The target was the flagellar protein FliT from Candidatus Manganitrophaceae bacterium, possibly a single domain of it, and the binder was a nanobody (VHH).

Target sequence: MSELTIYKTICCLSEDLLLFAKTGAWDEMITTEEKRRALIEQVKMLSENGRLTEKESGQKVDLIQRILSADTETKTWVEQRMILLQNGFKTERRLLKTYGSHALS

Starting nanobody: EVQLQESGGGLVQAGGSLRLSCAASGSISSMKIVGWYRQAPGKQREVVAVINGAGNTHYVDSVKGRFTISRDNAKNTVYLQMNSLKPEDTAVYYCNVRQTNPLRSDEWGKGTLVTVSS

Folding the sequences together gives this model.
């Protein structure tokens, strides 16, 4: 899988995570984050080759910006859920361990 | 390429019910996520409900207990049953397909108008 294809996949999963956070699909978020984490590790290993054209590098930057934007909004939705759990809503406790700790990576 | 056609919108009084349909040209059982979204005048399009390939369903808080998403794989159709409608539910409703292949674009329908009168 090419570096650019991996970034496209990570972006798609990141947008799925946001959709799941908005709709309370917490079990799907956990599964999706596991897939995304594996791809992030894979792409870190590939980016050492540096074989992208100038056009492909621009596409990568655009994808990274979309990923970061989706992650920022997802964090907001997850933080709102953490407040609800502190007020007695307990069904999303596993996501608190994933997103409510000091590391969402 | 998947094409989507929404139907079932209309004018209904508060407390009433409508059932929306989204007919797909391709197999919806192979789609990663099928969703209903809505856009009220002057607002951004927002997700309402989703159903994944395994049949798991999820809803935004504002519609939980009132709306039900379902699918009929034989008819390649996804439904949104909307009960206890409120004026706040007035919007154009769209269906959307997020495909398993991440290199393919999302597909959107043309939308169907739901108007809930007080």
């Amino acid at each position: 899988m090419s570096e650019l294809t991996i970034y496209k996949t990570i972006c798609c999963l990141s947008e799925d995570l946001l959709l799941f956070a908005k709709t309370g699909a917490w079990d799907e978020m956990i599964t999706t984050e596991e897939k995304r984490r594996a791809l992030i590790e894979q792409v870190k290993m590939l980016s050492e080759n540096g074989r992208l054209t100038e056009k492909e590098s621009g596409q990568k930057v655009d994808l990274i910006q979309r990923i970061l934007s989706a992650d920022t909004e997802t964090k907001t939705w997850v933080e709102q859920r953490m407040i609800l759990l502190q007020n007695g809503f307990k069904t999303e406790r596993r996501l608190l361990k994933t997103y409510g700790s000091h590391a969402l990576s | 390429e998947v094409q989507l056609q929404e139907s079932g919108g209309g004018l209904v009084q508060a407390g009433g019910s409508l059932r929306l349909s989204c007919a797909a040209s391709g197999s919806i059982s192979s789609m990663k996520i099928v969703g209903w979204y809505r856009q009220a005048p002057g607002k951004q399009r927002e997700v309402v409900a989703v159903i994944n390939g395994a049949g798991n369903t999820h809803y935004v808080d504002s519609v939980k207990g009132r709306f039900t998403i379902s699918r009929d794989n034989a008819k390649n159709t996804v439904y949104l049953q909307m009960n206890s409608l409120k004026p706040e539910d007035t919007a154009v409703y769209y269906c959307n397909v997020r495909q398993t292949n991440p290199l393919r674009s999302d597909e959107w329908g043309k939308g169907t108008l739901v108007t809930v009168s007080s």

The site was mostly helical. It ran from the target's Lys8, Thr9 and Cys12, past acidic Glu15 and Asp16 and hydrophobic Leu19 and Phe20, to Lys22, Thr23, Ala25 and Glu28. Residues were numbered sequentially along each chain, with no antibody numbering scheme. All structures and binding outcomes here were computed, not measured. Each variant was a binder edit made on the template, the best design up to that point.

## Variant 1: p.Ile33Phe

With p.Ile33Phe, the predicted interaction was essentially undisturbed. In CDR1, Ile33 had packed against the target's Asp16, Leu19 and Phe20, and the aromatic ring kept the hydrophobic partners but left Asp16. The binder's Asp61 gained a salt bridge to target Arg81, while its Asn52 lost a hydrogen bond to Glu28 and its Arg98 a salt bridge to Glu15. These shifts may have offset one another. The template was retained.

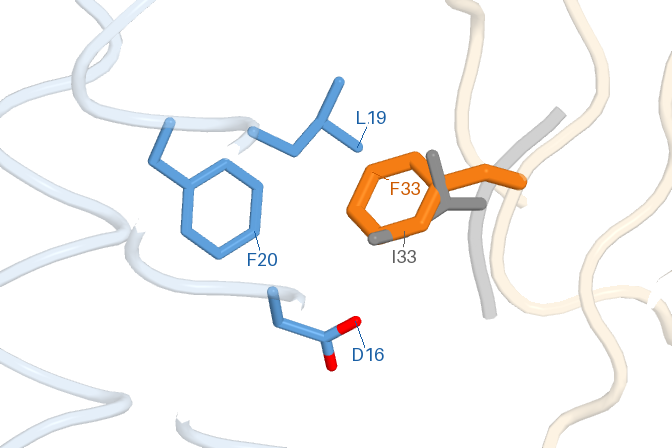
Close-up of p.Ile33Phe with target Asp16, Leu19 and Phe20, showing the old side chain in gray, the new one in orange and target residues in blue. Only one of the repeated predictions is pictured each time, with dashes for its possible hydrogen bonds; only those that persist from model to model count as bonds in the text.

## Variant 2: p.Lys32Ala

The effect of p.Lys32Ala on modelled binding was a large reduction. Lys32 in CDR1 had formed a salt bridge with the target's Asp16, and the alanine variant could not be placed reliably on the target. A methyl group has neither lysine's reach nor its charge, so this template probably depended on that pairing. The edit was dropped.

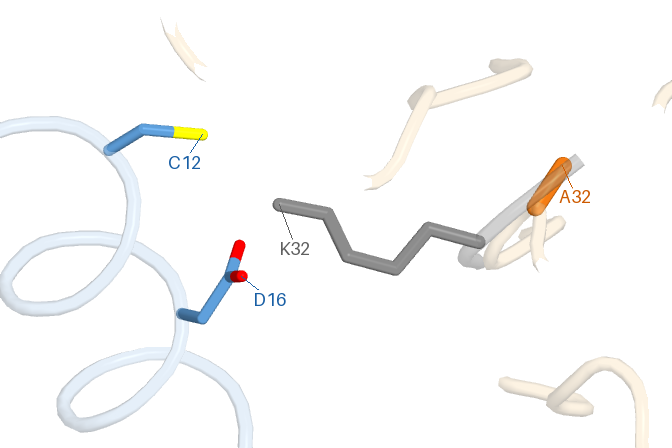
The p.Lys32Ala variant laid onto the earlier design's pose, with target Cys12 and Asp16.

## Variant 3: p.Asn52Ile

The p.Asn52Ile variant was predicted to gain affinity. Asn52 in CDR2 had hydrogen-bonded to the target's Glu28, whereas isoleucine packed against both Glu28 and Phe20. The binder's Tyr37 also came onto target Leu19, and its Val50 onto Thr23, although Arg98 lost its salt bridge to Glu15. Covering an aromatic surface with a nonpolar side chain seemed to be worth more than the hydrogen bond. This variant became the template.

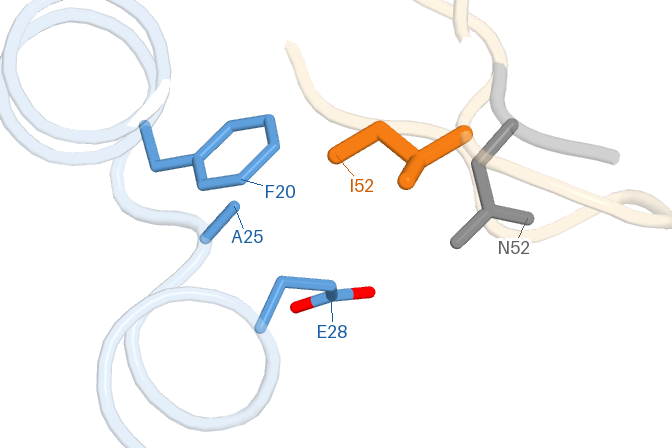
Close-up of p.Asn52Ile with target Phe20, Ala25 and Glu28.

## Variant 4: p.Tyr59Asp

Under p.Tyr59Asp, the computed interaction held about steady. Tyrosine and aspartate alike only grazed the target's Thr23, though the binder's Tyr37 slipped off Leu19. This CDR2 position apparently lay too far toward the rim for its size or charge to matter much. The template stayed as it was.

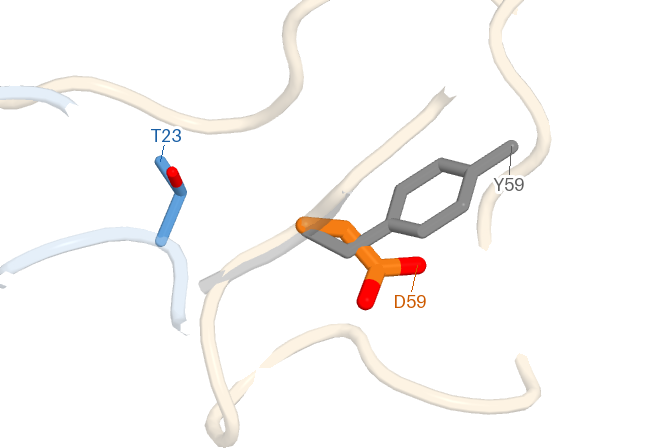
Close-up of p.Tyr59Asp with target Thr23.

## Variant 5: p.Ile33Leu

Judged against the template, p.Ile33Leu reduced predicted binding. Leucine still met the target's Leu19 and Phe20 but gave up isoleucine's contact with Asp16, and the binder's Val50 came away from Thr23. The two isomers are similarly hydrophobic, which pointed to shape: moving the branch farther from the backbone may have disturbed the neighbouring fit. Isoleucine was kept.

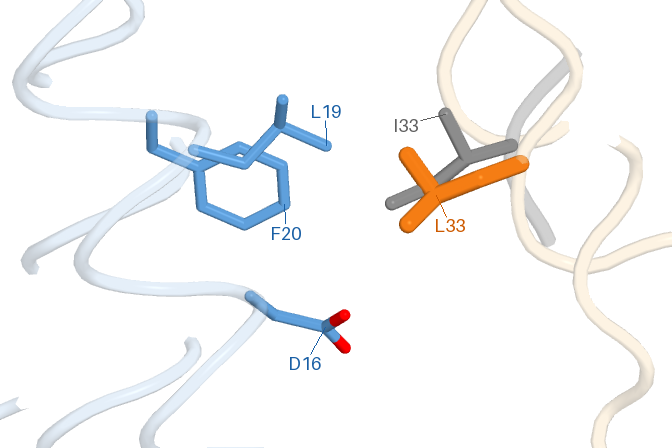
Close-up of p.Ile33Leu with target Asp16, Leu19 and Phe20.

## Variant 6: p.Arg98Trp

The p.Arg98Trp variant was expected to lose much of its affinity. Arg98 in CDR3 had made a salt bridge with the target's Asp16, and with tryptophan no dependable binding arrangement emerged. A rigid, neutral ring was probably a poor substitute for a flexible cation beside an acidic patch, though lost charge and added bulk could not be separated. The edit was discarded.

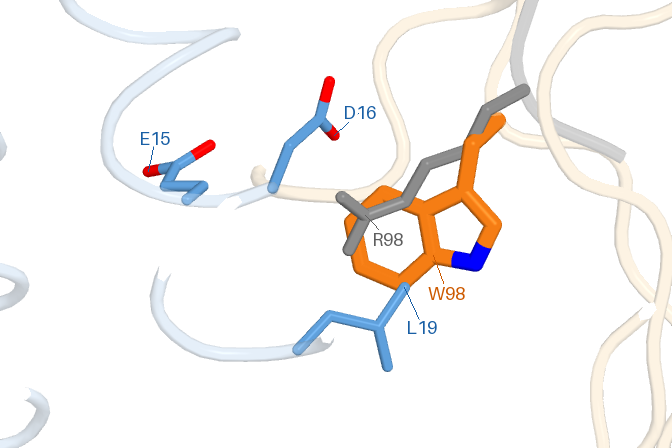
The p.Arg98Trp variant laid onto the earlier design's pose, with target Glu15, Asp16 and Leu19.

## Variant 7: p.Leu103Pro

Due to p.Leu103Pro, the modelled interaction was reinforced. Leu103 in CDR3 had packed on the target's Lys8, while the new proline made no lasting contact. Its neighbours took over: Pro102 reached Lys8, and Arg104 packed on Cys12 and formed a salt bridge with Asp16. In exchange, the binder's Lys32 lost its bridge to Asp16 and its Ile33 left Leu19. Proline restricts the backbone, so the benefit plausibly came from reshaping the loop. This variant was adopted as the template.

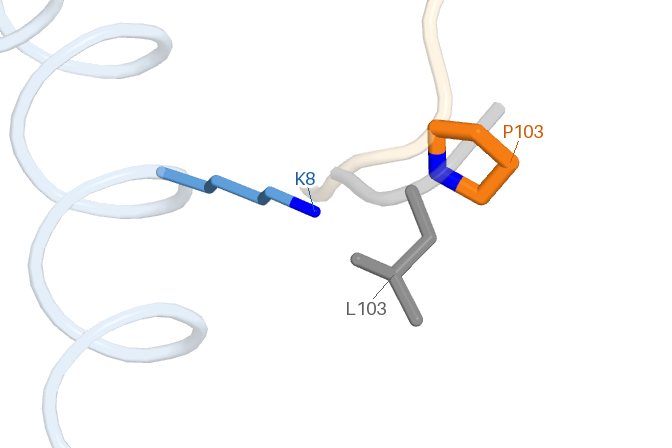
Close-up of p.Leu103Pro with target Lys8.

## Variant 8: p.Val50Ala

The computed effect of p.Val50Ala was a steep fall in binding. Val50 in CDR2 had rested against the target's Leu19 and Thr23, and alanine held no consistent contact with the target. Trimming valine's methyl branches likely left a gap in the nonpolar middle of the interface. The template kept valine.

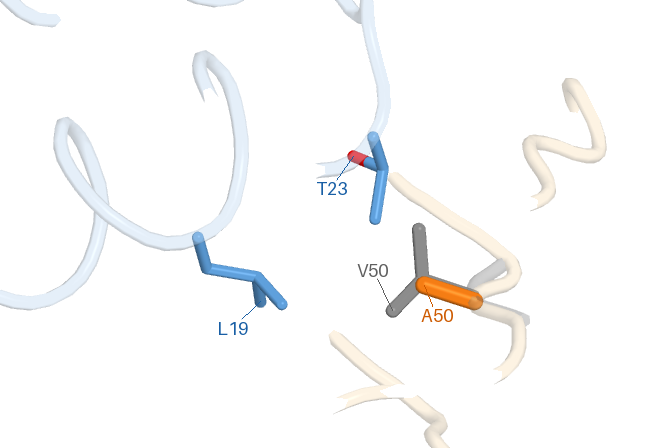
Close-up of p.Val50Ala with target Leu19 and Thr23.

## Variant 9: p.Ile33Phe

On the current template, the p.Ile33Phe variant was predicted to lose affinity heavily. Isoleucine had been touching the target's Asp16 and Phe20; phenylalanine kept these and added Leu19, so the contacts did not explain the loss. The same edit had been neutral in variant 1, suggesting that the interface had less room for a ring once positions 52 and 103 had changed. It was not carried forward.

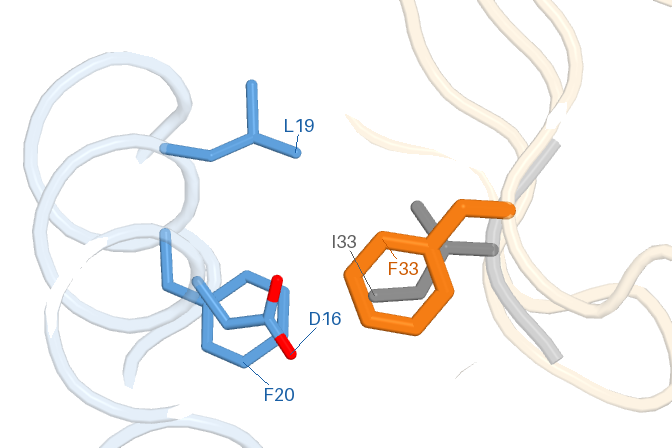
Close-up of p.Ile33Phe with target Asp16, Leu19 and Phe20.

## Variant 10: p.Asn101Gln

The edit p.Asn101Gln left the predicted interaction much as it was. Asn101 in CDR3 had brushed the target's Thr9 and Cys12, and glutamine just skimmed Cys12. Lengthening a loosely engaged amide side chain seemed to matter little. The template was unchanged.

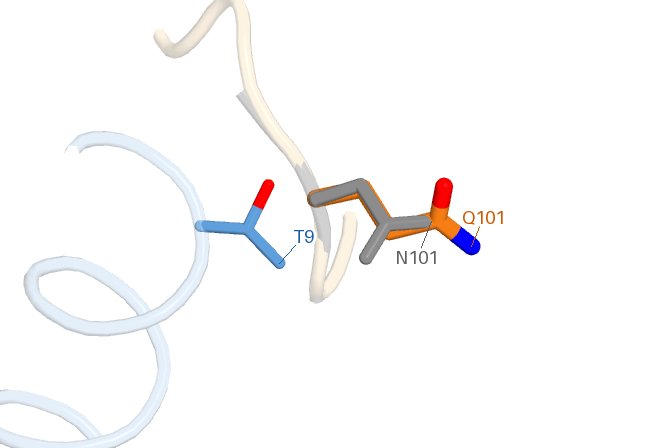
Close-up of p.Asn101Gln with target Thr9.

## Variant 11: p.Pro102Gln

Relative to the template, p.Pro102Gln lowered modelled binding. Pro102 in CDR3 had packed against the target's Lys8, Thr9 and Cys12, whereas glutamine only brushed Cys12. The binder's Pro103 moved onto Cys12, and Arg104 lost both its packing there and its salt bridge to Asp16. The proline ring probably served as a compact contact surface and as a brace for the loop. The edit was set aside.

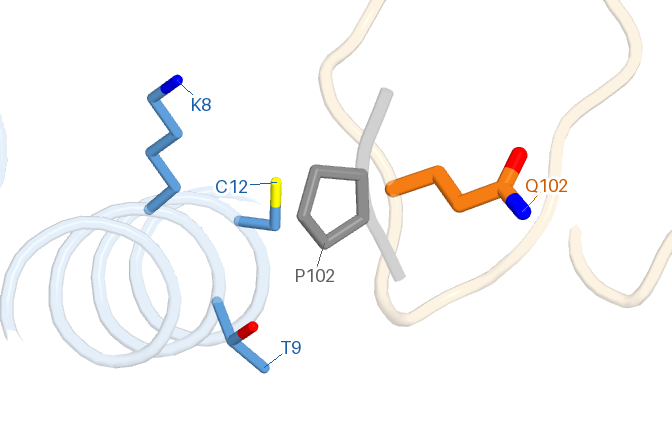
Close-up of p.Pro102Gln with target Lys8, Thr9 and Cys12.

## Variant 12: p.Arg98Trp

Made on this later template, the p.Arg98Trp variant was expected to bind far more weakly. Arginine's salt bridge to the target's Asp16 was removed, and again the model found no convincing placement. The template now also reached Asp16 through Arg104, but that evidently could not make up for the edit. Arg98 stayed.

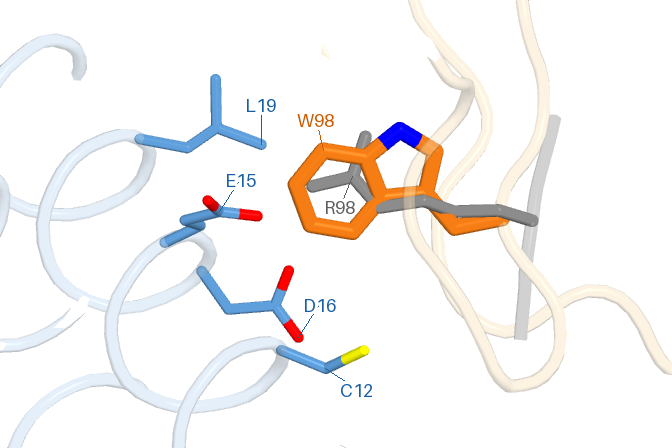
The p.Arg98Trp variant laid onto the earlier design's pose, with target Cys12, Glu15, Asp16 and Leu19.

## Variant 13: p.Ile33Val

Through p.Ile33Val, the computed interaction was strengthened. Isoleucine had lain against the target's Asp16 and Phe20, while valine sat on Leu19 and Phe20. The binder's Lys32 packed against Asp16 and recovered its salt bridge, and Arg98 gained packing on Leu19. Valine keeps isoleucine's branch near the backbone but is a carbon shorter, which may have let the charged neighbours settle closer. This variant became the template.

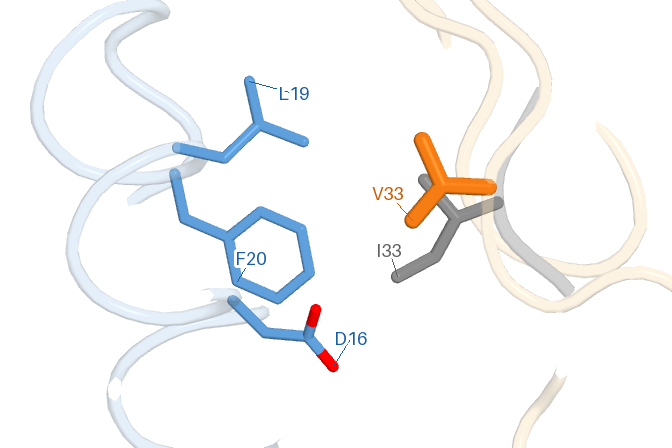
Close-up of p.Ile33Val with target Asp16, Leu19 and Phe20.

## Variant 14: p.Pro102Leu

The effect of p.Pro102Leu on predicted binding was a sharp reduction. Proline's packing on the target's Lys8, Thr9 and Cys12 shrank to a glancing contact with Cys12. The binder's Arg104 gained a backbone hydrogen bond with Glu15, but Lys32 stopped packing on Asp16, and Val33 and Arg98 both left Leu19. Since polar glutamine had also fared worse here, proline's geometry seemed more important than hydrophobicity alone. Proline was retained.

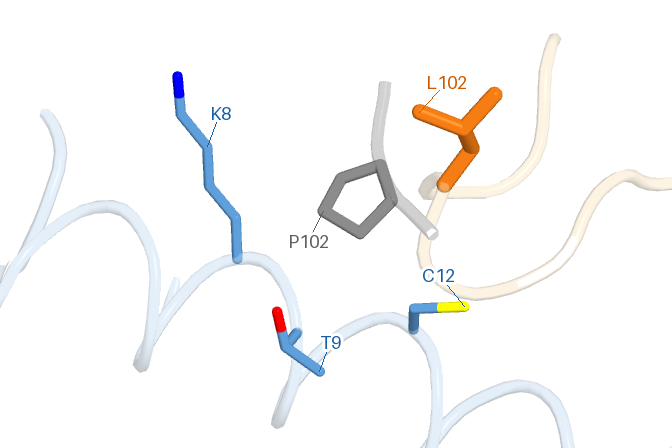
Close-up of p.Pro102Leu with target Lys8, Thr9 and Cys12.

## Variant 15: p.Ile52Asn

The p.Ile52Asn variant was predicted to suffer a large loss of affinity. Ile52 had packed on the target's Phe20 and Glu28, and restoring the original asparagine left the binder's position uncertain. This agreed with variant 3 in favoring a nonpolar side chain. The starting design had managed with asparagine, so the later edits may have increased the reliance on this packing. The reversion was dropped.

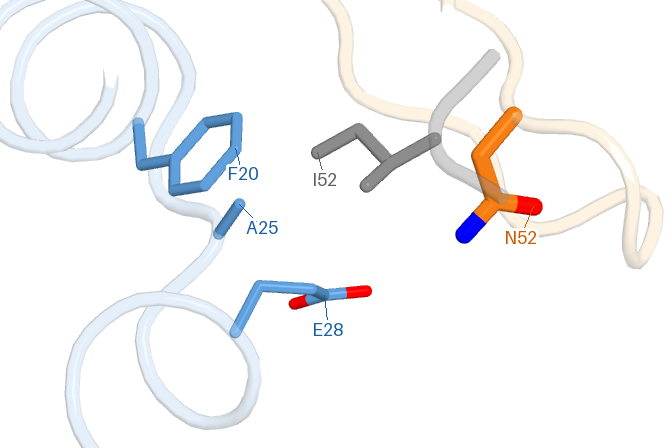
The p.Ile52Asn variant laid onto the earlier design's pose, with target Phe20, Ala25 and Glu28.

## Variant 16: p.Arg104Gly

Due to p.Arg104Gly, the modelled interaction was severely undermined. Arg104 in CDR3 had packed on the target's Cys12, hydrogen-bonded to its backbone and formed a salt bridge with Asp16; glycine scarcely reached Cys12. The binder's Pro103 picked up Thr9, but Pro102 left Lys8 and Thr9, and Val33 left Leu19. Glycine probably both removed an anchor and loosened the loop. The template kept arginine.

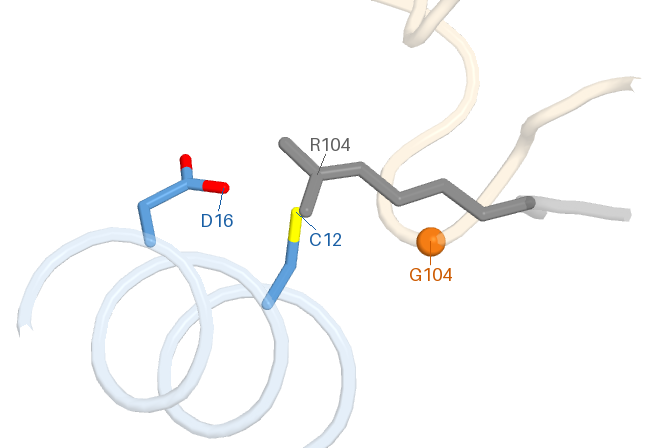
Close-up of p.Arg104Gly with target Cys12 and Asp16.

## Variant 17: p.Ile52Val

The effect of p.Ile52Val on computed binding was about neutral. Valine packed on the target's Phe20 and Glu28, as isoleucine had. A branched nonpolar side chain appeared to suffice, with little depending on the extra carbon. The template was not replaced.

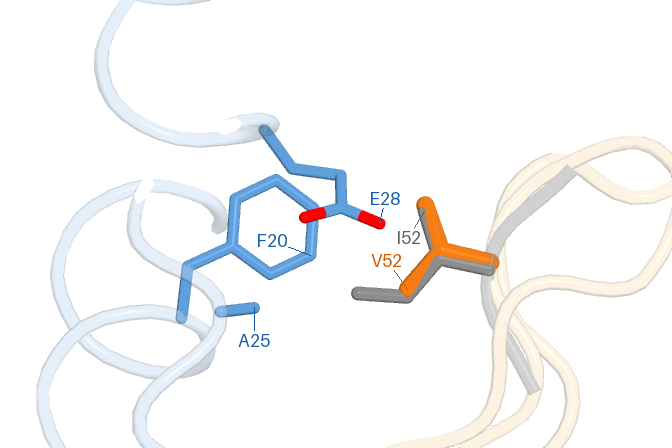
Close-up of p.Ile52Val with target Phe20, Ala25 and Glu28.

## The final design

The best design overall was variant 13, carrying p.Ile33Val + p.Asn52Ile + p.Leu103Pro. Its predicted binding was far better than that of the starting nanobody, and its interface was modelled with confidence.

Final nanobody: EVQLQESGGGLVQAGGSLRLSCAASGSISSMKVVGWYRQAPGKQREVVAVIIGAGNTHYVDSVKGRFTISRDNAKNTVYLQMNSLKPEDTAVYYCNVRQTNPPRSDEWGKGTLVTVSS

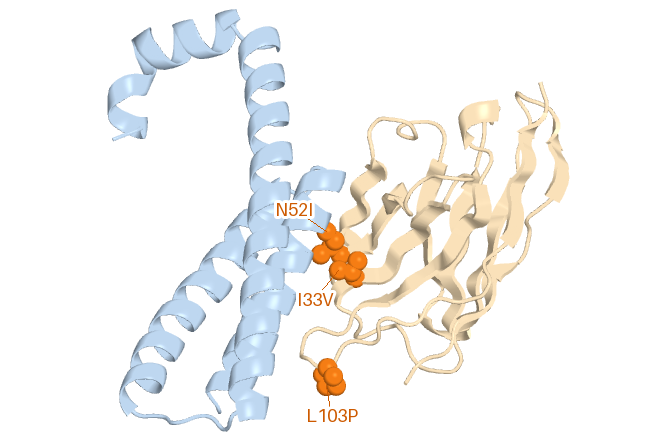
The whole final complex, with the target in pale blue, the binder in pale orange and the side chains that differ from the start as orange spheres.

## What the target wanted

The predictions favored positive charge around the target's Asp16, supplied by the binder's Lys32, Arg98 and Arg104. Over the target's Leu19, Phe20 and Thr23, they favored compact, branched nonpolar side chains: valine at binder positions 33 and 50, and isoleucine or valine at 52. In CDR3 they favored proline at 102, against target Lys8, Thr9 and Cys12, and at 103, where it seemed to act through loop shape.

The binder's framework Val47 also packed on target Leu19, Lys22 and Thr23, and its Asn56 and His58 hydrogen-bonded to Glu28, but none was varied. Binder positions 59 and 101 tolerated the substitutions tried.

The predictions argued against stripping the basic residues facing Asp16, shrinking Val50, returning polar asparagine to 52 or replacing Pro102. They also disfavored leucine at 33, and phenylalanine there once the surrounding interface had changed.